# Interface notes on a nanobody against a PadR-family regulator from Erythrobacter sp. YT30

## The starting pose

The target is the PadR N-terminal domain-containing transcription regulator from Erythrobacter sp. YT30, possibly one domain of the full protein. PadR proteins are bacterial regulators that bind DNA through a winged-helix fold. The binder is a nanobody, and both chains are numbered sequentially along the sequences shown.

Target: MRKGVVELCVLALLDDGPAYGYQIAQRLALHPSLSMKESTLYLLLARLQKEGLVAVEMRASERGPKRRYFSLNADGRARLKGMASFWGEMREDVGAVIGGETS

Starting nanobody: EVQLVESGGGLVQPGGSLRLSCAASGFTFSSYTIAWFRQAPGKEREFVAESLEEDVTLYGASVVGRFTMSRDDSKNTVYLQMNSLRAEDTAVYYCAAGEFPPSEDDFEYWGQGTLVTVSS

The predicted pose of the binder on its target:
């Protein structure tokens, strides 16, 4: 369950703009159930690149050194839209099953 | 005492392939992040590929799908297989190593570079 949800959240964070791994990890950590080690986050990001959803470049921001920045490409934004829509459906369906409701 | 030595560069036609090697001495390879960078004349150094710990590989956008990085810890060597080469791949290719470096500036060791020329 957590893998797909964290992927959705990482894509959503990258939709705000390019970010490097530490920034992404810190933003996830604001939500304890989504928190993950930076090393685990890099495994996810590498998979997203292999799937053609994110791009990687070394670049500087502000006065900092060049870091690995991750960004969504068009396919990544399409994946985000689809996953967010599916999440809305799944949340309702899971709620119905757990609550014992039939609507 | 610590050295990284690149090899395998040369002249190749567009569409061709080359395999670069980077051999390390003076340190244990298995806990290091190893990366390939390249620099064309008059341009900034560009990230090409890296092998993070735990068999995680990242590629620069300009080479993803064409280049494959691998490592042989028994030989203390990493490889960069370059396929479908283009003129814009012409550059000096550098191998670099660091213990989980957060940025390009934090790579501790750099090789001297090997020249790759893609020309018809």
């Amino acid at each position: 369950m957590r893998k797909g949800v964290v992927e959705l959240c990482v894509l959503a964070l990258l939709d705000d703009g390019p970010a490097y791994g530490y920034q992404i990890a810190q933003r996830l950590a604001l939500h304890p159930s989504l928190s993950m080690k930076e090393s685990t986050l890099y495994l996810l990001l590498a998979r997203l690149q292999k799937e053609g959803l994110v791009a990687v470049e070394m670049r500087a921001s502000e006065r900092g050194p060049k870091r690995r920045y991750f960004s969504l490409n068009a396919d990544g934004r399409a994946r985000l839209k689809g996953m967010a829509s599916f999440w809305g459906e799944m949340r309702e369906d899971v709620g119905a099953v757990i609550g014992g409701e039939t609507s | 005492e610590v050295q990284l030595v690149e090899s395998g560069g040369g002249l190749v036609q567009p569409g061709g392939s080359l395999r670069l090697s980077c051999a390390a001495s003076g340190f244990t390879f298995s806990s290091y992040t190893i990366a390939w960078f390249r620099q064309a004349p008059g341009k900034e150094r560009e990230f090409v590929a890296e092998s993070l710990e735990e068999d995680v590989t990242l590629y620069g956008a300009s080479v993803v799908g064409r280049f494959t990085m691998s490592r042989d810890d028994s030989k203390n060597t990493v490889y960069l297989q370059m396929n479908s080469l283009r003129a814009e791949d012409t550059a000096v290719y550098y191998c670099a190593a660091g213990e989980f470096p957060p940025s390009e500036d934090d790579f501790e060791y750099w090789g001297q570079g090997t020249l790759v020329t893609v020309s018809s």

Everything below is computed, structures and outcomes alike: none of these nanobodies has been made or tested in a laboratory.

The starting nanobody sits on a surface built from target helical residues around Tyr42, strand residues around Val56 and Arg68, and the loop residue Lys66. In CDR2, Leu52 rests on Tyr42, Val56 on Leu43, and Leu58 on Ala46 and Phe70, while Glu50 forms a salt bridge with Arg68. In CDR3, the backbone of Pro101 hydrogen-bonds to Arg68, and Glu104 pairs backbone to backbone with Lys66. In the framework, Glu44 forms a salt bridge with Lys66, and Phe47 covers Met58. This nanobody is the first parent.

## CDR2 and CDR3 over Tyr42, Arg68 and Lys66

The first mutant is L58I+E104W, and its predicted affinity falls. In the parent, Leu58 fills a greasy spot at Ala46 and Phe70, and Glu104 lies along Lys66. The model cannot place either new side chain reliably, so the contacts do not show which mutation does the harm. The parent stays.

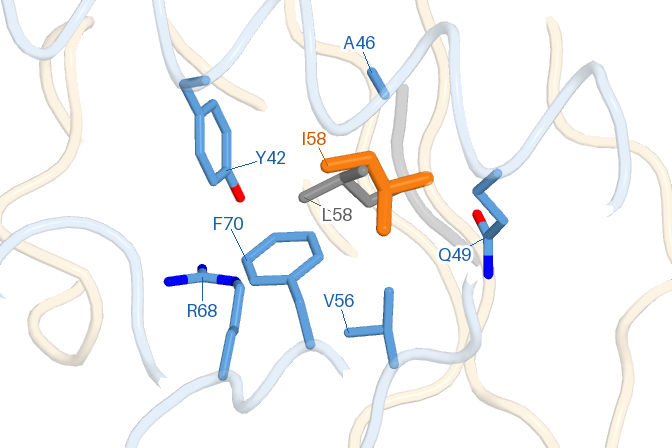
Close-up of L58I, with the old side chain gray, the new one orange and the target's residues, among them Ala46 and Phe70, blue. Each close-up shows one of several predicted models, with close polar atoms joined by dashes; the text follows the consensus of the predictions, so the two can differ.

The mutant Y59L+P101L also has weaker predicted binding. Leu59 keeps the backbone hydrogen bond to Gln49. Leu101 keeps the one to Arg68 and adds packing on Tyr42 and Arg68, while the backbone of Pro102 gains a bond to Arg68. Nothing in these contacts explains the decline, and the parent is unchanged.

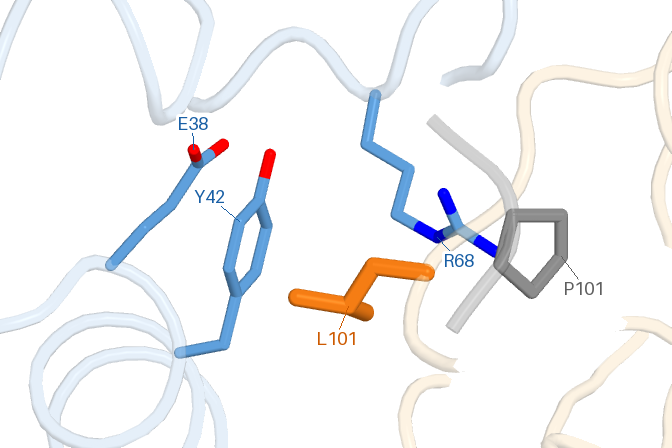
Close-up of P101L, the old binder laid onto the new pose, with target residues Glu38, Tyr42 and Arg68.

With E54V+E104Q, predicted affinity holds level. Position 54 in CDR2 has no steady partner on the target before or after. Gln104 retains both the backbone pairing with Lys66 and the packing against it, which suggests that the negative charge of Glu104 matters little in this pose. The mutations are not carried forward.

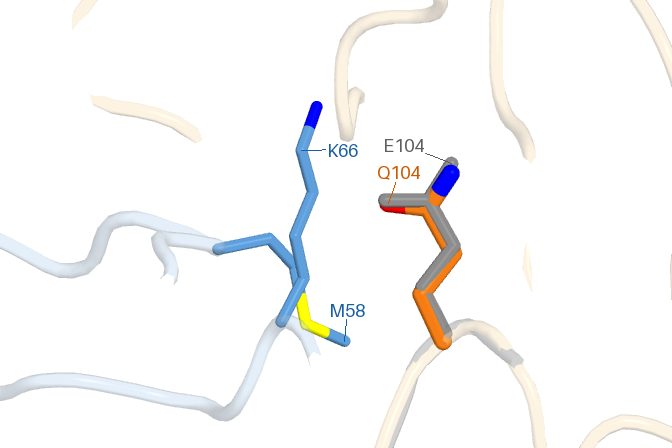
Close-up of E104Q beside target residues Met58 and Lys66.

For T57F, a single mutation in CDR2, predicted affinity rises. Thr57 lies at the edge of the interface, with only a marginal contact to Ala46, and Phe57 adds no more than a similar brush with Gln49. The larger, greasier ring may help from the periphery, but the contacts are too slight to establish it. Phe57 is carried into the new parent.

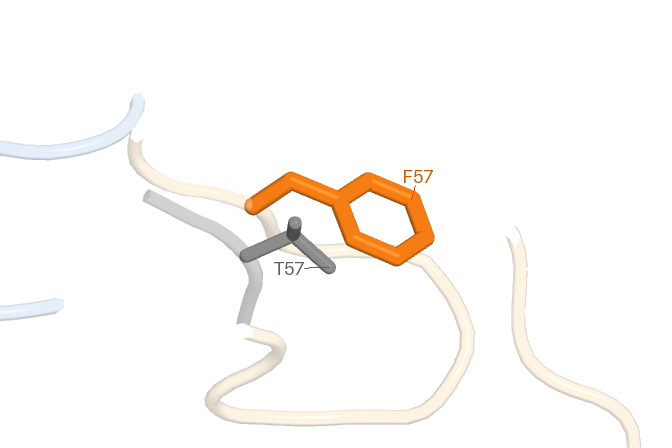
Close-up of T57F, where no target residue is close enough to be drawn.

## The CDR3 tip near Pro65 and Glu38

D105G leaves predicted binding about where it was. Asp105 only grazes Pro65, and Gly105 does little more there and at Lys66. Around it the tip rearranges: Phe100 moves onto Leu43, Pro101 onto Ser39 and Pro102 onto Tyr42, while the backbone bonds of Pro101 to Arg68 and Glu104 to Lys66 disappear. These gains and losses may offset each other. Asp105 stays in the parent.

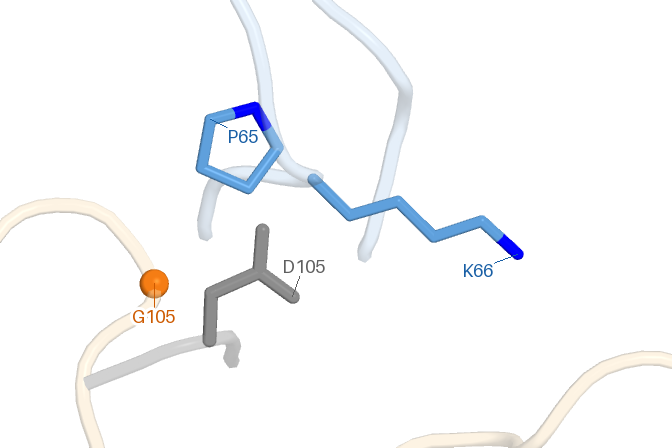
Close-up of D105G, with target residues Pro65 and Lys66.

Y59L+S103H likewise gives no real change in predicted affinity. Leu59 again keeps the backbone bond to Gln49, whereas His103 trades Ser103's packing on Pro65 for faint contact with Glu38 and Arg68. The tip shifts much as it does in D105G, with the same new packing and the same lost backbone bonds, and Glu50 no longer packs on Arg68. The parent stands.

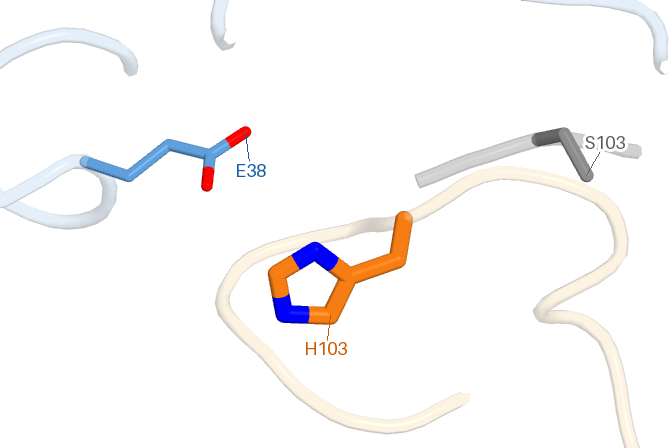
Close-up of S103H, the old binder laid onto the new pose, with target residue Glu38.

## Positions 33, 58 and 104 around the target's helical face

In the mutant T33I+L58Y, predicted affinity drops sharply. Thr33 in CDR1 makes only a weak contact with Arg68, whereas Leu58 is buried against Ala46 and Phe70. Neither replacement has a dependable modelled position. Tyrosine is bulkier and more polar than leucine and may not fit the greasy spot, although the paired mutations leave this unproven. Neither is kept.

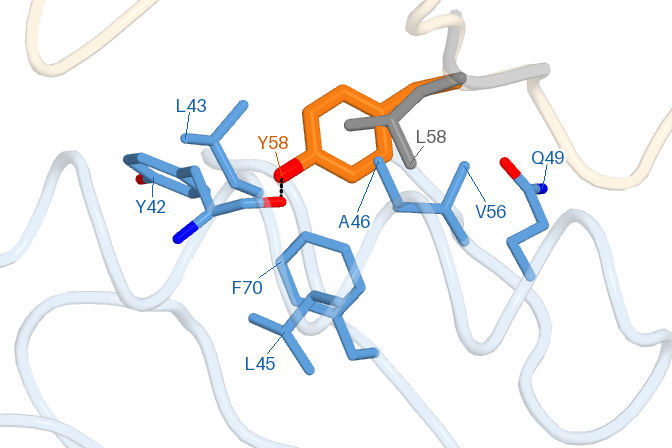
Close-up of L58Y among target residues including Tyr42, Ala46 and Phe70.

L52A+E104W gives stronger predicted binding. The whole pose shifts. Ala52 still packs on Tyr42, and Trp104 leaves Lys66 for Gly21, Tyr22, Glu38, Leu41, Tyr42 and Leu45, with a hydrogen bond to Glu38. Phe47 now also reaches Val56 and Arg68. A broad aromatic side chain plausibly suits this largely greasy patch, but the two mutations arrive together and cannot be credited separately. Both enter the new parent, alongside Phe57.

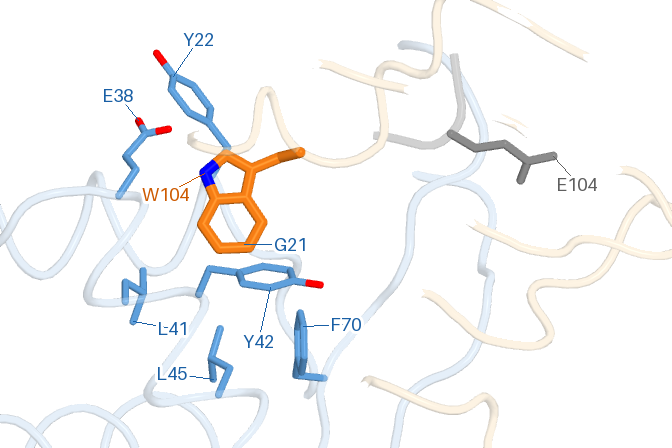
Close-up of E104W, the old binder laid onto the new pose, with target residues including Tyr22, Glu38 and Tyr42.

## CDR3 between the helical face and Arg67 and Arg68

P101A+D105T weakens predicted binding. In the shifted pose, Asp105 packs on Arg67, forms a salt bridge with Arg68 and hydrogen-bonds to its backbone, while Pro101 packs on Ser39. Thr105 merely touches Arg68, and Ala101 is left with a faint contact to Glu38. Uncharged threonine cannot replace the salt bridge, a likely part of the loss. The parent remains.

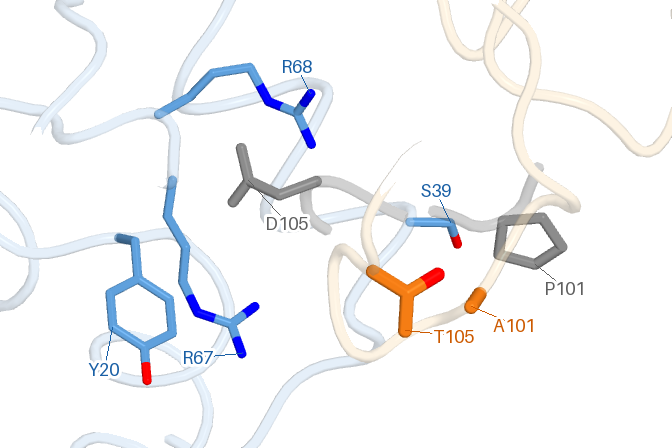
Close-up of D105T and P101A, with target residues Tyr20, Ser39, Arg67 and Arg68.

Y59D+P102I makes predicted affinity much lower. The parent's Tyr59 offers its backbone to Gln49, and Pro102 packs on Glu38 and Tyr42. The model settles on no firm placement for Asp59 or Ile102, so the damage cannot be assigned to either one. Both are dropped.

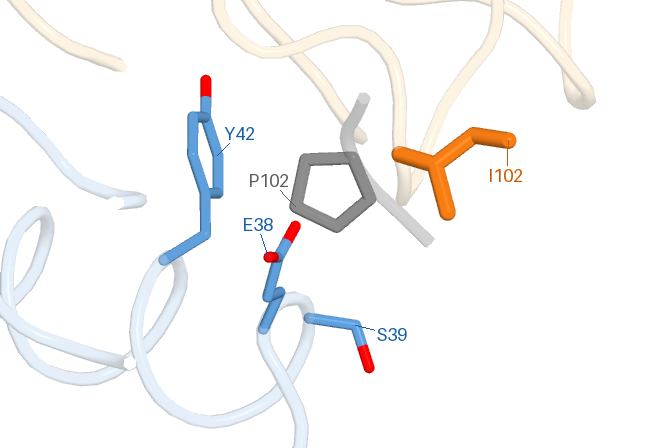
Close-up of P102I, with target residues Glu38, Ser39 and Tyr42.

E53I+W104E is a near tie with the parent in predicted affinity. Ile53 in CDR2 packs on Leu43, which Glu53 only skims. Glu104 gives up the tryptophan's wide contacts and returns to Lys66, in a pose that shifts again. The new greasy contact at Leu43 may help offset the lost aromatic surface, but the pair does not isolate either effect. Trp104 and Glu53 stay.

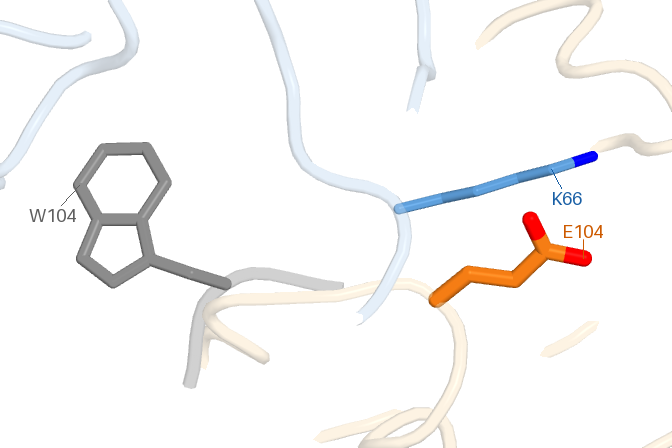
Close-up of W104E, the old binder laid onto the new pose, with target residue Lys66.

F107Y causes a large fall in predicted affinity. Phe107, near the end of CDR3, packs on Arg68; Tyr107 hydrogen-bonds to that arginine instead. Meanwhile Phe47 loses its packing on Arg68, and Trp104 loses Gly21 and Tyr22. The added polar group seems a poor exchange for this packing. Phe107 is retained.

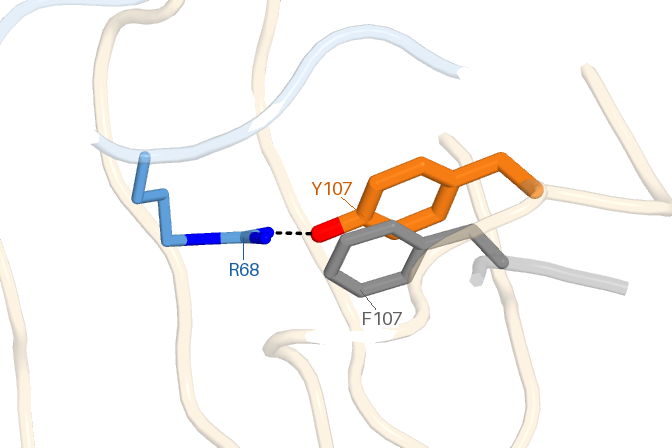
Close-up of F107Y beside target residue Arg68.

E99K brings weaker predicted binding. Position 99, at the start of CDR3, has no lasting contact with the target as either glutamate or lysine, so the contacts leave the result unexplained, even though the mutation reverses a charge. The parent keeps Glu99.

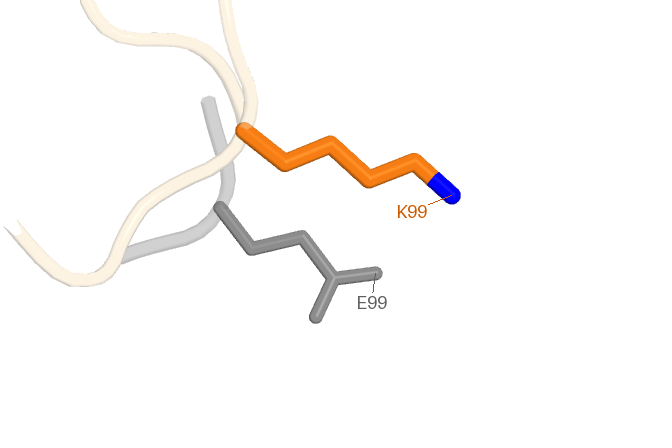
Close-up of E99K, where no target residue is close enough to be drawn.

With D105P, predicted affinity declines. Pro105 has only slight contact with Arg67 and Arg68, where Asp105 has a salt bridge and a hydrogen bond. Trp104 also loses Leu41 and Leu45, though Glu50 gains packing on Arg68. Proline has no charge to offer an arginine, which probably contributes. Asp105 remains.

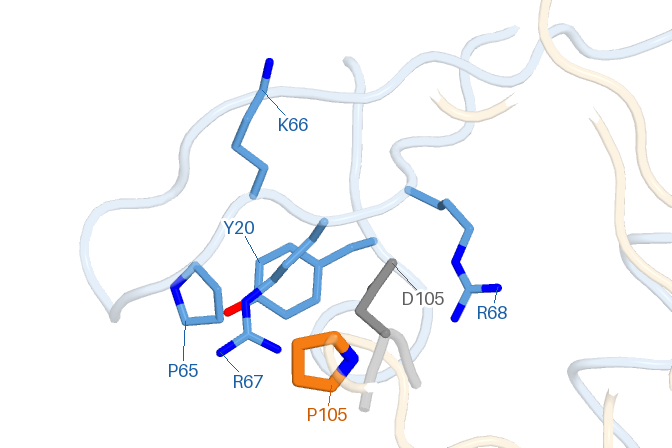
Close-up of D105P, with target residues including Lys66, Arg67 and Arg68.

## Positions 102, 104 and 59 at the edges of the footprint

P102N+W104S leaves predicted binding far weaker. It replaces Pro102, which rests on Glu38 and Tyr42, and Trp104, with its broad contacts across the helical face. Neither new residue can be located with confidence. Serine is smaller than any other side chain modelled at position 104 and may simply cover too little, but the asparagine could be equally responsible. The parent is kept.

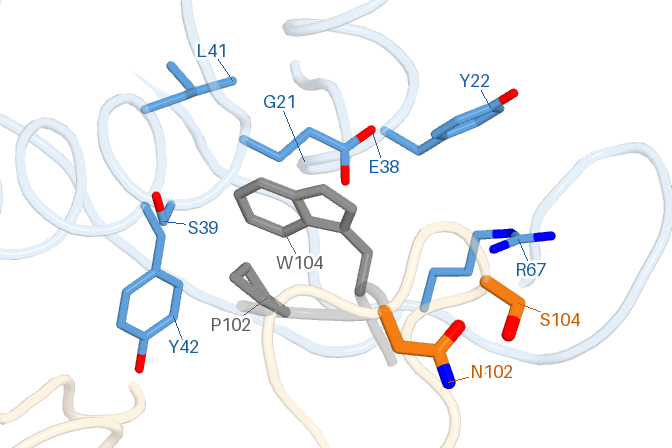
Close-up of W104S and P102N, the mutant laid onto the parent's pose, with target residues including Tyr22, Glu38 and Tyr42.

Y59K, a single mutation, sends predicted affinity down steeply. Lys59 preserves the backbone bond to Gln49, so that contact is not the problem. Elsewhere, Leu58 exchanges Val56 for Tyr42, and Asp105 loses both its salt bridge with Arg68 and its hydrogen bond to that residue's backbone. Adding a positive charge near a target surface rich in arginine may be unfavorable. Tyr59 stays.

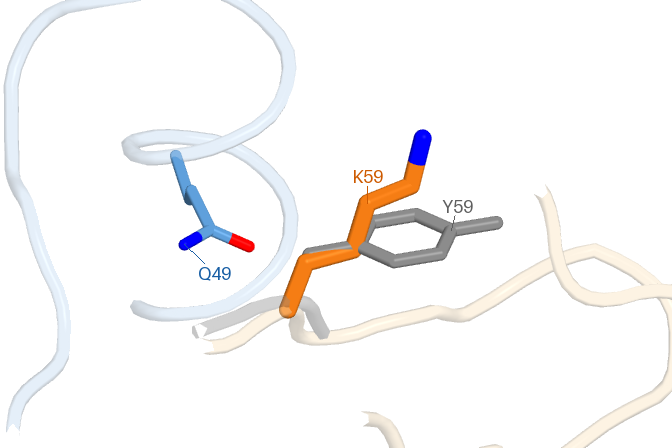
Close-up of Y59K beside target residue Gln49.

## CDR1 and CDR2 around Tyr42

With T33I+L58I, predicted affinity rises. Ile33 packs on Tyr42, which Thr33 only grazes. Ile58 holds Val56 and Phe70 and picks up Tyr42 and Ala46, though it gives up Gln49. Asp105 moves its salt bridge from Arg68 to Arg67. Two greasy, branched side chains plausibly suit the tyrosine, but the gain belongs to the pair. Both are carried into the new parent.

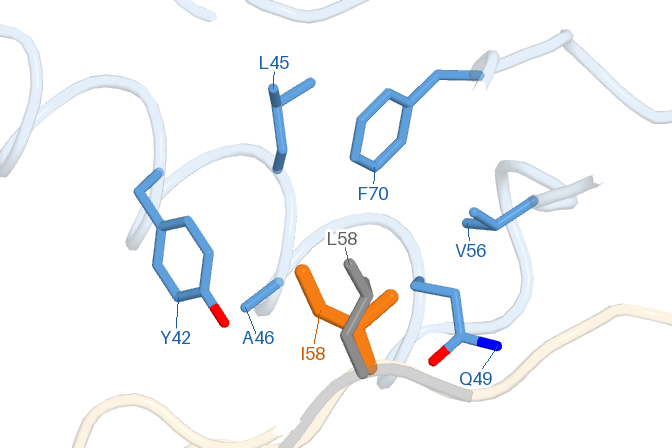
Close-up of L58I, with target residues including Tyr42, Ala46, Val56 and Phe70.

E50Y+P102V results in a severe loss of predicted affinity. Glu50 pairs with Arg68 and hydrogen-bonds to Tyr42, while Pro102 packs on Glu38 and Tyr42. Neither Tyr50 nor Val102 has a reliable modelled position. Tyrosine lacks the negative charge for the salt bridge, a probable handicap, though Val102 may share the blame. The parent is unchanged.

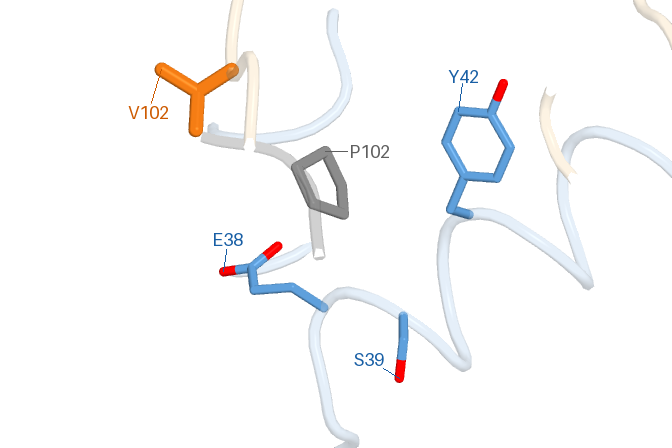
Close-up of P102V, the mutant laid onto the parent's pose, with target residues Glu38, Ser39 and Tyr42.

I33Y+I58L has weaker predicted binding than the parent. Tyr33 leaves Tyr42 for a faint contact with Arg68, and Leu58 recovers Gln49 but loses Tyr42 and Ala46. Pro102 also comes away from Tyr42. Reduced greasy cover over that tyrosine is a reasonable explanation, again for the two mutations jointly. Ile33 and Ile58 remain.

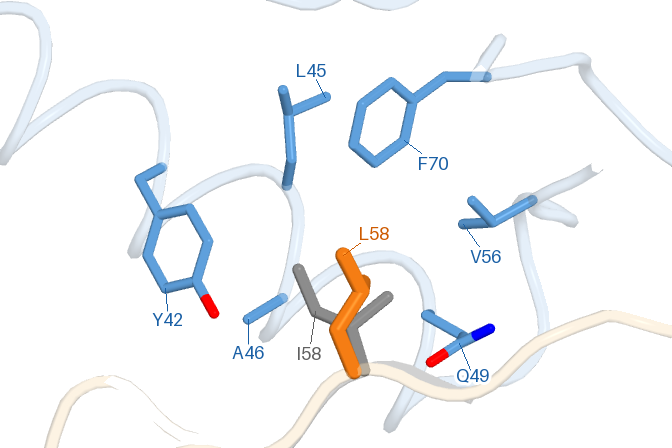
Close-up of I58L, with target residues including Tyr42, Ala46, Gln49 and Val56.

The best design overall is therefore the parent carrying T33I+L52A+T57F+L58I+E104W. Its predicted affinity is far higher than that of the starting nanobody, with moderate confidence in the modelled interface.

Best design: EVQLVESGGGLVQPGGSLRLSCAASGFTFSSYIIAWFRQAPGKEREFVAESAEEDVFIYGASVVGRFTMSRDDSKNTVYLQMNSLRAEDTAVYYCAAGEFPPSWDDFEYWGQGTLVTVSS

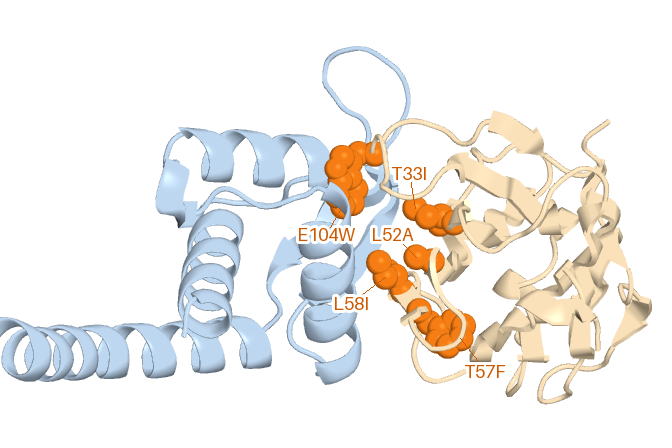
The whole complex, target pale blue and nanobody pale orange, with the side chains that differ from the start shown as orange spheres.

## What this target wants from a binder

The predictions favor greasy side chains around the target's Tyr42, Ala46, Val56 and Phe70. Ile33 and Ile58 serve well together there, while L58I with E104W in the first pose does not, so isoleucine at 58 seems to depend on its surroundings. Tyrosine at 33 or 58 appears only in weaker mutants, always with a partner mutation. Phe57 helps on its own, for reasons the contacts leave open.

Opposite Arg67 and Arg68, the predictions favor acids at 50 and 105 and an unmodified phenylalanine at 107. Asp105 matters little in the early pose but appears useful after the shift, where proline alone weakens predicted binding. Glu44, never varied, holds a salt bridge with Lys66.

Position 104 is less settled. Tryptophan spans the helical face in the best design, yet glutamate paired with Ile53 comes out level, so a large aromatic is an option rather than a proven need. Pro102 is best left alone: asparagine, isoleucine and valine all accompany steep predicted losses, though never as single mutations. Pro101 deserves similar, milder caution.

What to avoid is clearest where one mutation acts alone: lysine at 59 or 99, and tyrosine at 107. At 59 the bond to Gln49 comes from the backbone and survives as leucine or lysine, so keeping that contact does not by itself protect predicted affinity.